The target is a DUF4258 domain-containing protein from Campylobacterales, and its sequence is: MKYKLTGHAIDVMTSRGITIEWIERAVESPSFHTSISDFEEHFFKTIEEVSNWCLKVVVNPTSMKIVTAYFDRNMRKKGCKDEN
The binder is a small helical protein, which began as: QSEKEEEKKLKKLRKIFYRYVKELLEDPDMNEREIRRIFKYFEKQLERSNLSKKNKANFMKELEKEFDKLEKKVSQ

Predicted starting complex, target first:
């Protein structure tokens, strides 16, 4: 994985039960991703182990770091994909 | 079937753990706080797993041994 986990990302992964493997899937083979700015990109991946919930991984592409991750309920309702 | 799935999960967890230990050893910004965060991550992953008590205990010993080495390296 080309991105480094921040301390905050590790802490939320620990508390939310999100694995390094799921982070890697999301950033390497996303279901969908979108650029918000030069400092923020979102990666989305369905995670089969968690009833195909949609994992969101927030990345700073300039620093090459993973900022945070969580299961996004709104994107799950949209099928973990761009509506359009 | 359950035992086969446990062995597969344990192999994968071990592979990820040792890969991450290697990455920490190569990180010039490695510090005690980061080491403790990563240790807690793996400890919690192990706690959440449905691995047998024996395999959890064995893997926990591996975790403690490797992170003790990392902590000694940083404290010097």
């Amino acid at each position: 994985m080309k991105y480094k986990l921040t301390g905050h990302a590790i802490d939320v992964m620990t508390s939310r039960g999100i694995t390094i493997e799921w982070i890697e899937r999301a950033v390497e083979s996303p279901s969908f991703h979108t650029s918000i700015s030069d400092f923020e990109e979102h990666f989305f991946k369905t995670i089969e182990e968690v009833s195909n919930w949609c994992l969101k991984v927030v990345v700073n592409p300039t620093s090459m770091k993973i900022v945070t991750a969580y299961f996004d309920r709104n994107m799950r309702k949209k099928g973990c994909k761009d509506e359009n | 079937q359950s035992e086969k799935e446990e062995e597969k999960k344990l192999k994968k967890l071990r592979k990820i753990f040792y890969r991450y230990v290697k990455e920490l050893l190569e990180d010039p910004d490695m510090n005690e706080r980061e080491i403790r965060r990563i240790f807690k991550y793996f400890e919690k992953q192990l706690e959440r797993s449905n691995l047998s008590k024996k395999n959890k205990a064995n893997f926990m010993k591996e975790l403690e041994k490797e992170f003790d080495k990392l902590e000694k390296k940083v404290s010097q």
Every structure and every binding effect described here was computed, and none was measured.

The first step combined two mutations in the binder's helix 2, E to K at position 34 and R to I at position 48. The pair ranked far worse than the starting design. E34 had only grazed the target's K4, while the side chain of R48 hydrogen-bonded to the backbone of the target's T14 and S15 and packed against G17. With both changes the model settled on no reliable placement. Isoleucine cannot form hydrogen bonds through its side chain, and lysine puts a positive charge near K4, so either change may have contributed. The starting design remained the best so far.

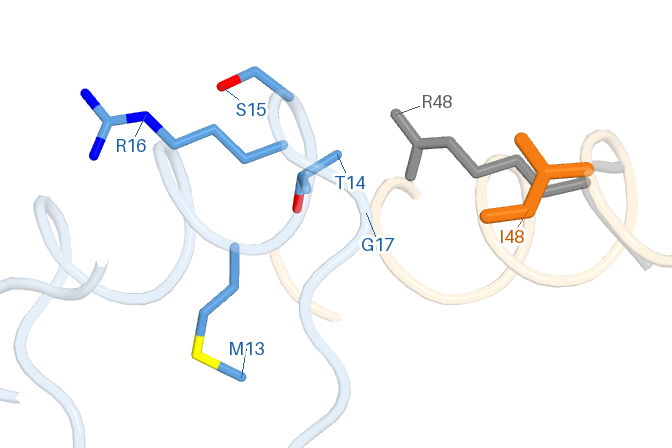
Close-up of R to I at position 48, with the old side chain in gray, the new one in orange and the target's M13, T14, S15, R16 and G17 in blue. Each close-up shows one of several predicted models, with close polar atoms joined by dashes; the description keeps to bonds found in a majority of the models.

The second step made a single mutation, E to T at position 34 in helix 2. It was strongly disfavored by the calculation, and again no dependable binding arrangement emerged. Threonine lacks the negative charge that E34 held near the target's K4, which may matter, but so light a contact hardly accounts for so large a drop. The starting design was kept.

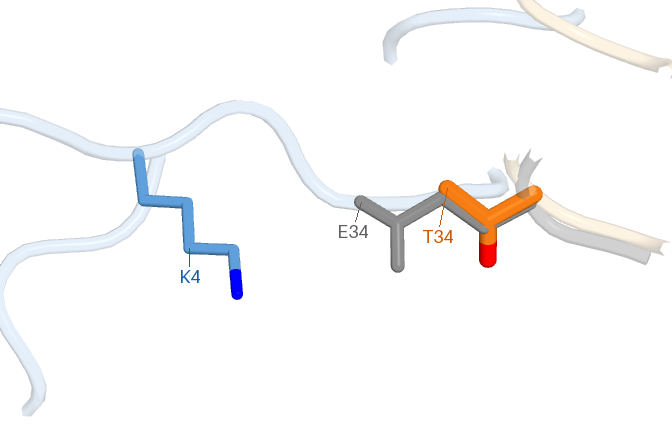
Close-up of E to T at position 34, with the variant laid onto the earlier design's pose and the target's K4 drawn.

Next came D to E at position 29, in a loop of the binder. Predicted binding was essentially unchanged. Neither side chain had a lasting contact with the target, and both are negatively charged, so a neutral result is unsurprising. The starting design stayed in place.

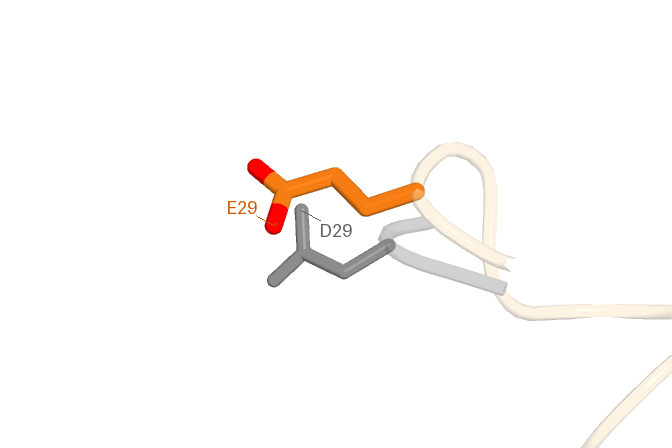
Close-up of D to E at position 29, where no target residue is close enough to be drawn.

The fourth step replaced R with N at position 19 in helix 1, and the variant is expected to be a much weaker binder. R19 had formed a salt bridge with the target's E24. Asparagine is uncharged and cannot replace that bridge, a likely reason why the model no longer found a convincing placement. The best design so far did not change.

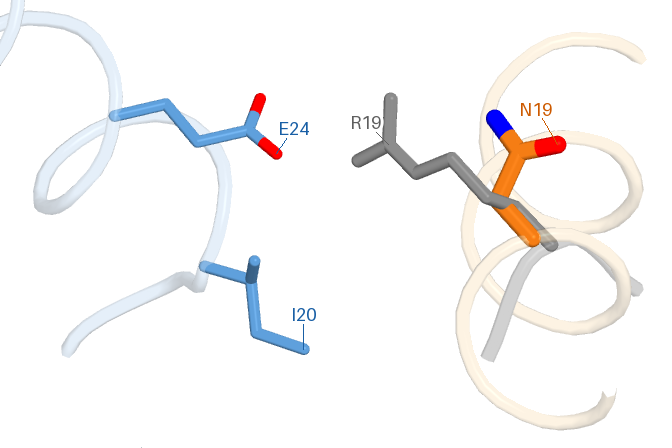
Close-up of R to N at position 19, with the target's I20 and E24 drawn.

At position 45 in helix 2, Q was then changed to L. This ranked worse. Q45 had only brushed the target's T19, whereas L45 made no lasting contact and the binder adopted a different pose. Leucine gives up glutamine's polar group, which may suit this spot less well, though the altered pose makes the cause hard to pin down. The starting design was retained.

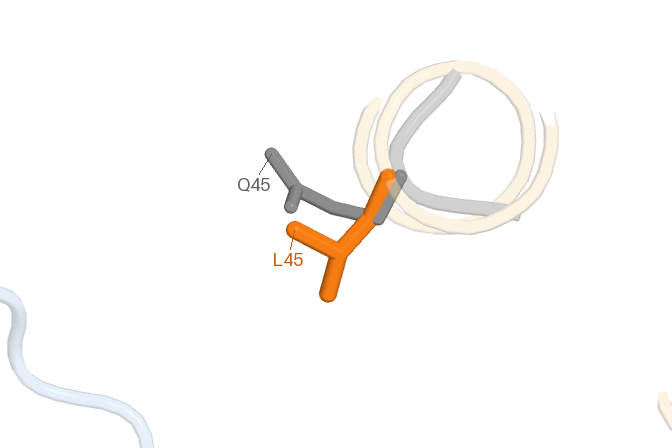
Close-up of Q to L at position 45, with the old binder laid onto the new pose and no target residue close enough to be drawn.

The sixth step, R to I at position 37 in helix 2, is predicted to impair binding severely. R37 had packed against the target's G7 and D11 and formed a salt bridge with D11. Isoleucine could still offer bulk but no charge to pair with D11, and the model lost any trustworthy placement. The best design so far was again the starting one.

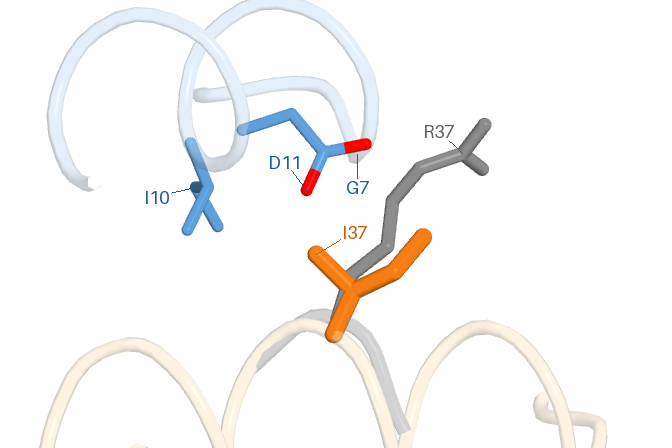
Close-up of R to I at position 37, with the target's G7, I10 and D11 drawn.

Two mutations were made together in the seventh step: I to T at position 16 in helix 1, and R to H at position 37 in helix 2. Together they are predicted to weaken binding. I16 had packed on the target's I20, which T16 scarcely reached. H37 packed on G7 and I10 and kept a hydrogen bond to D11, but the salt bridge was gone, and the binder's Y41 no longer packed on M13. A smaller, more polar side chain at 16 and a weaker charge at 37 are both plausible causes, and the pair cannot be separated. The starting design was kept.

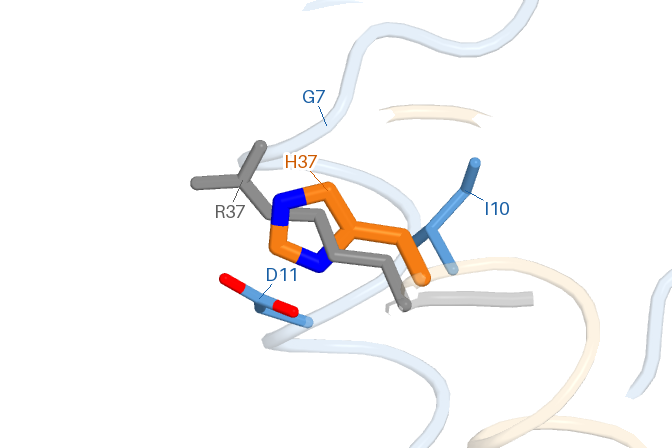
Close-up of R to H at position 37, with the target's G7, I10 and D11 drawn.

Position 45 was revisited with Q to N, which ranked worse. Locally, contact increased: N45 packed on the target's T19 and I20, and its side chain hydrogen-bonded to the backbone of I20. The pose had shifted, however. Y41 gained contacts with I10, T14 and I18, while the salt bridge from the binder's D27 to K4 disappeared, as did R48's hydrogen bond to the backbone of S15. Those losses may have outweighed the gains. The starting design still led.

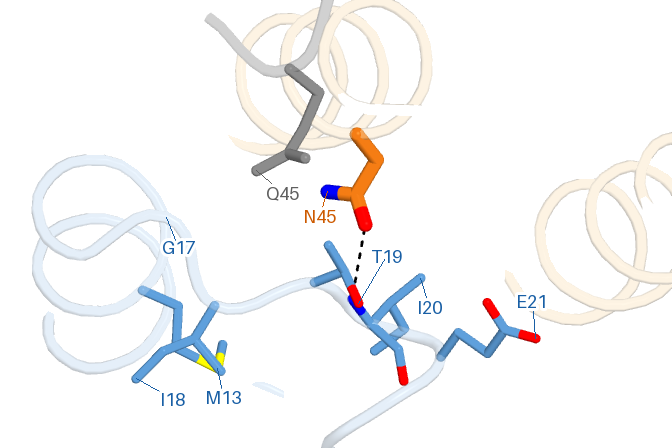
Close-up of Q to N at position 45, with the target's M13, G17, I18, T19, I20 and E21 drawn.

The ninth step changed K to E at position 54 in helix 3, and it is predicted to improve binding. Neither residue had a steady contact with the target, so the interface does not explain the gain. The mutation reverses a charge, but how that would help is unclear. The design carrying E54 became the best so far.

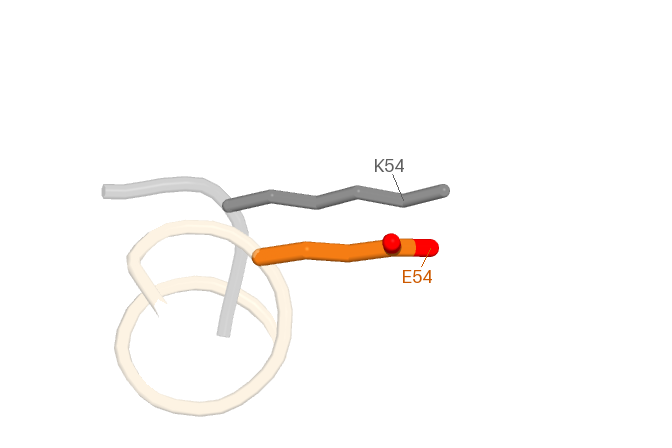
Close-up of K to E at position 54, where no target residue is close enough to be drawn.

On that design, N was changed to K at position 58, also in helix 3. The calculation ranked the two about level. Neither side chain held a contact with the target, which fits the lack of effect. The E54 design was carried forward without K58.

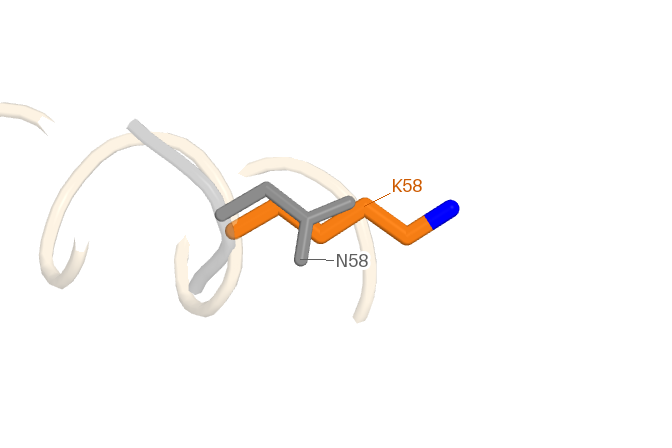
Close-up of N to K at position 58, where no target residue is close enough to be drawn.

The eleventh step paired I to F at position 38 in helix 2 with D to S at position 68 in helix 3. The double mutant is favored by the calculation. Both I38 and F38 packed on the target's I10, and position 68 had no steady contact before or after. The larger aromatic ring may cover I10 more fully, but the two mutations were not tested apart, so neither can claim the gain. Both were kept, alongside E54, in the new best design.

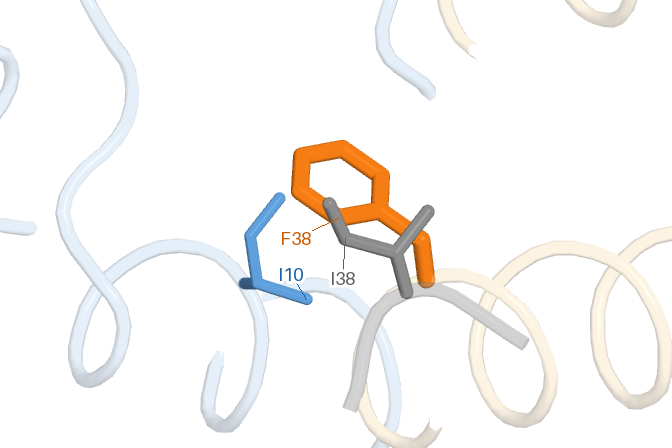
Close-up of I to F at position 38, with the target's I10 drawn.

E to T at position 34 was now tried again, in this new background. This time the predicted strength barely moved. In this design E34 had no steady contact with the target, and T34 had none either, so there was little to lose directly; Y41 also gained packing on M13. Why the same mutation had been so costly in the starting design is not clear from the contacts. E34 was kept.

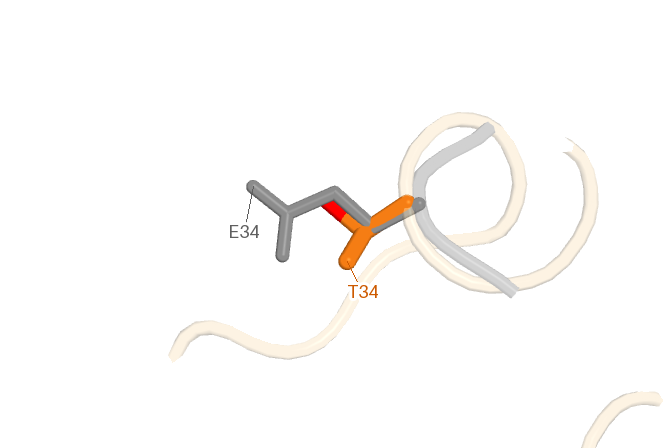
Close-up of E to T at position 34 in the later design, where no target residue is close enough to be drawn.

The following step put H in place of R at position 48 in helix 2, and it ranked far worse. R48 had hydrogen-bonded through its side chain to the backbone of the target's T14 and S15 and packed on G17. H48 held none of these contacts, probably because histidine is shorter. The best design so far kept its arginine.

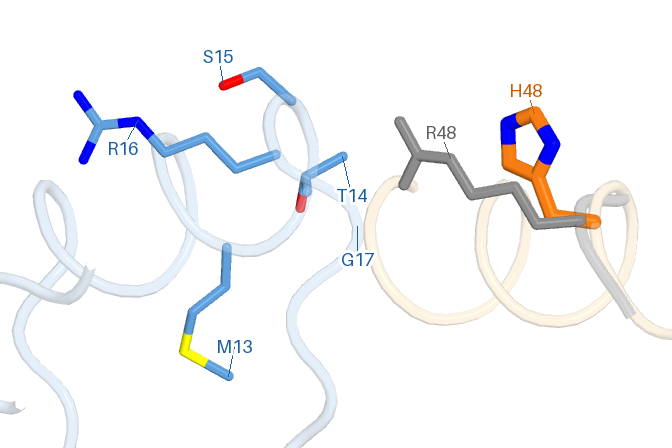
Close-up of R to H at position 48, with the target's M13, T14, S15, R16 and G17 drawn.

Two helix 2 mutations followed together, Y to F at position 41 and R to T at position 48. The pair is expected to be a far weaker binder. Y41 had packed on T19 and I20 and hydrogen-bonded to the backbone of I20; F41 packed on L5, I10, M13 and I20 but, without a hydroxyl, could not make that bond. T48 only skimmed G17 and T19. The pose shifted, with new contacts from R37 and Q45. Loss of polar contacts at both positions is a likely cause, though their shares are unknown. The best design so far was unchanged.

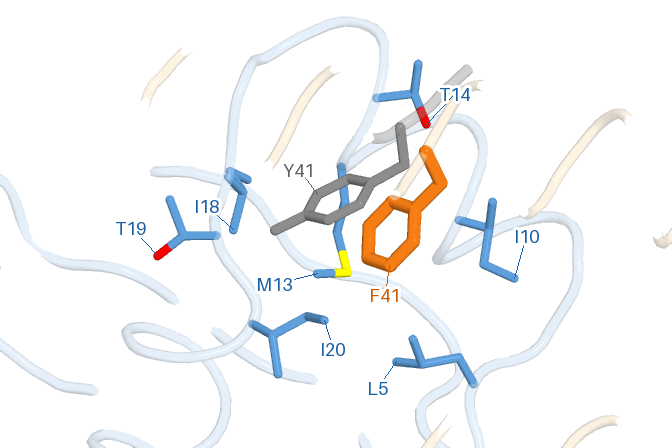
Close-up of Y to F at position 41, with the target's L5, I10, M13, T14, I18, T19 and I20 drawn.

K to A at position 53, in helix 3, left the ranking about the same. Neither the charged lysine nor the small alanine had a steady contact with the target, consistent with a position that matters little to the interface. K53 was retained.

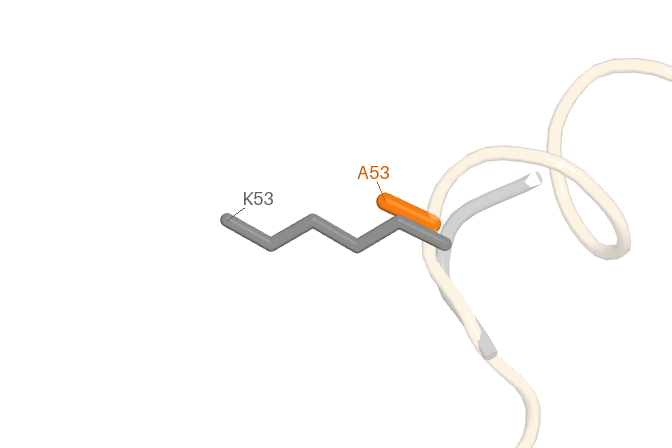
Close-up of K to A at position 53, where no target residue is close enough to be drawn.

The sixteenth step exchanged M for T at position 30, in a loop, and is predicted to strengthen binding. Neither side chain made a steady contact with the target, so the contacts offer no explanation. T30 joined E54, F38 and S68 in the new best design.

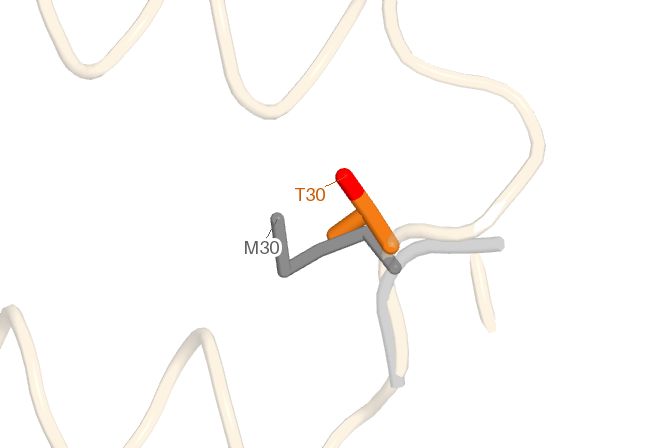
Close-up of M to T at position 30, where no target residue is close enough to be drawn.

Y was next changed to F at position 20 in helix 1, and the calculation strongly disfavored it. Both side chains packed on the target's L5 and I20. Elsewhere, I16 lost its packing on E21, Q45 its packing on T19, and R48 its hydrogen bond to the backbone of S15. The mutation removes only a hydroxyl, so that polar group seems to matter, although the contacts of position 20 do not show how. Y20 stayed.

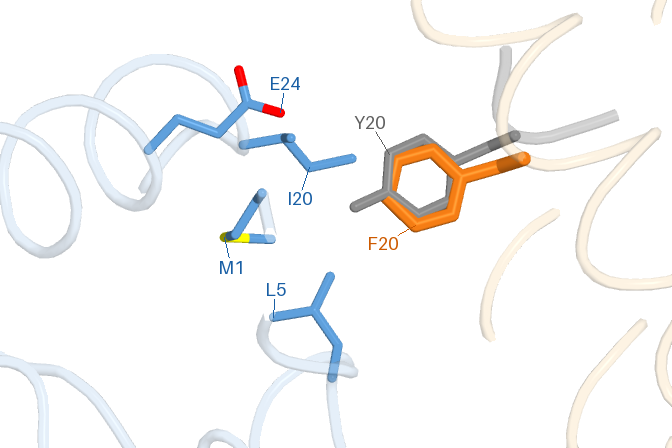
Close-up of Y to F at position 20, with the target's M1, L5, I20 and E24 drawn.

The eighteenth step changed K to R at position 12 in helix 1, with no real change in predicted binding. Both residues formed a salt bridge with the target's E21, and both are positively charged, which probably explains the tie. K12 was kept.

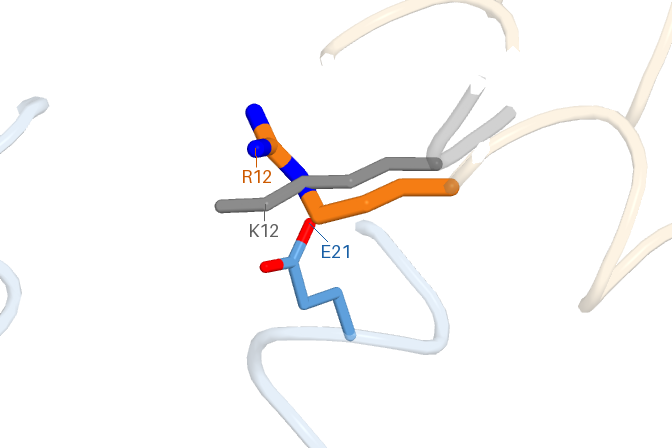
Close-up of K to R at position 12, with the target's E21 drawn.

The overall best was therefore the design reached at the sixteenth step, carrying M30T, I38F, K54E and D68S, and it ranked far better than the starting design: QSEKEEEKKLKKLRKIFYRYVKELLEDPDTNEREIRRFFKYFEKQLERSNLSKENKANFMKELEKEFSKLEKKVSQ

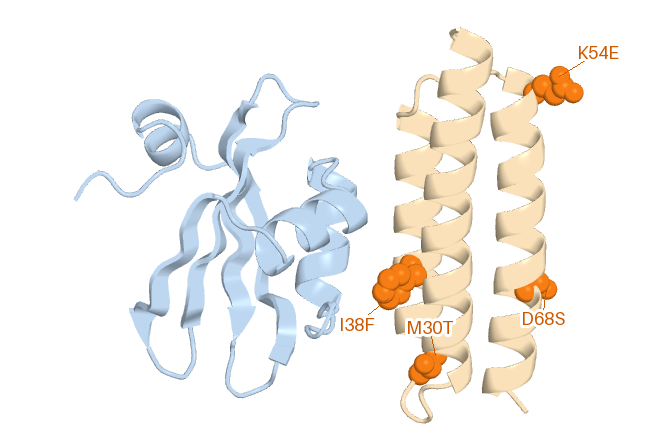
The whole final complex, with the target in pale blue, the binder in pale orange and the side chains that differ from the start shown as orange spheres.

Taken together, the predictions favor a binder that meets this target with well-placed positive charges around a greasy center. Arginine is preferred at position 48, where its side chain reaches the backbone of T14 and S15; isoleucine, histidine and threonine all accompanied large losses, though only histidine was tested alone. Arginine also suits position 37, facing D11, and position 19, facing E24, so uncharged replacements there are best avoided. At position 12, either lysine or arginine can pair with E21.

Between these charges, the target's L5, I10 and I20 call for hydrophobic or aromatic partners. Phenylalanine at 38 and isoleucine at 16 fit that need, but each was varied only alongside another mutation. Tyrosine is clearly preferred to phenylalanine at 20, and probably worth keeping at 41, where it also bonds to the backbone of I20. Glutamine at 45 was favored over both leucine and asparagine, a reminder that extra local contacts do not guarantee a better prediction. D27, which pairs with K4, and K44, which packs on T14, were never varied.

Away from the contacts, positions 29, 53 and 58 tolerated change, while E54 and T30 brought predicted gains that the interface does not explain. Position 34 depended on its background, so a verdict there should be rechecked whenever the rest of the design changes.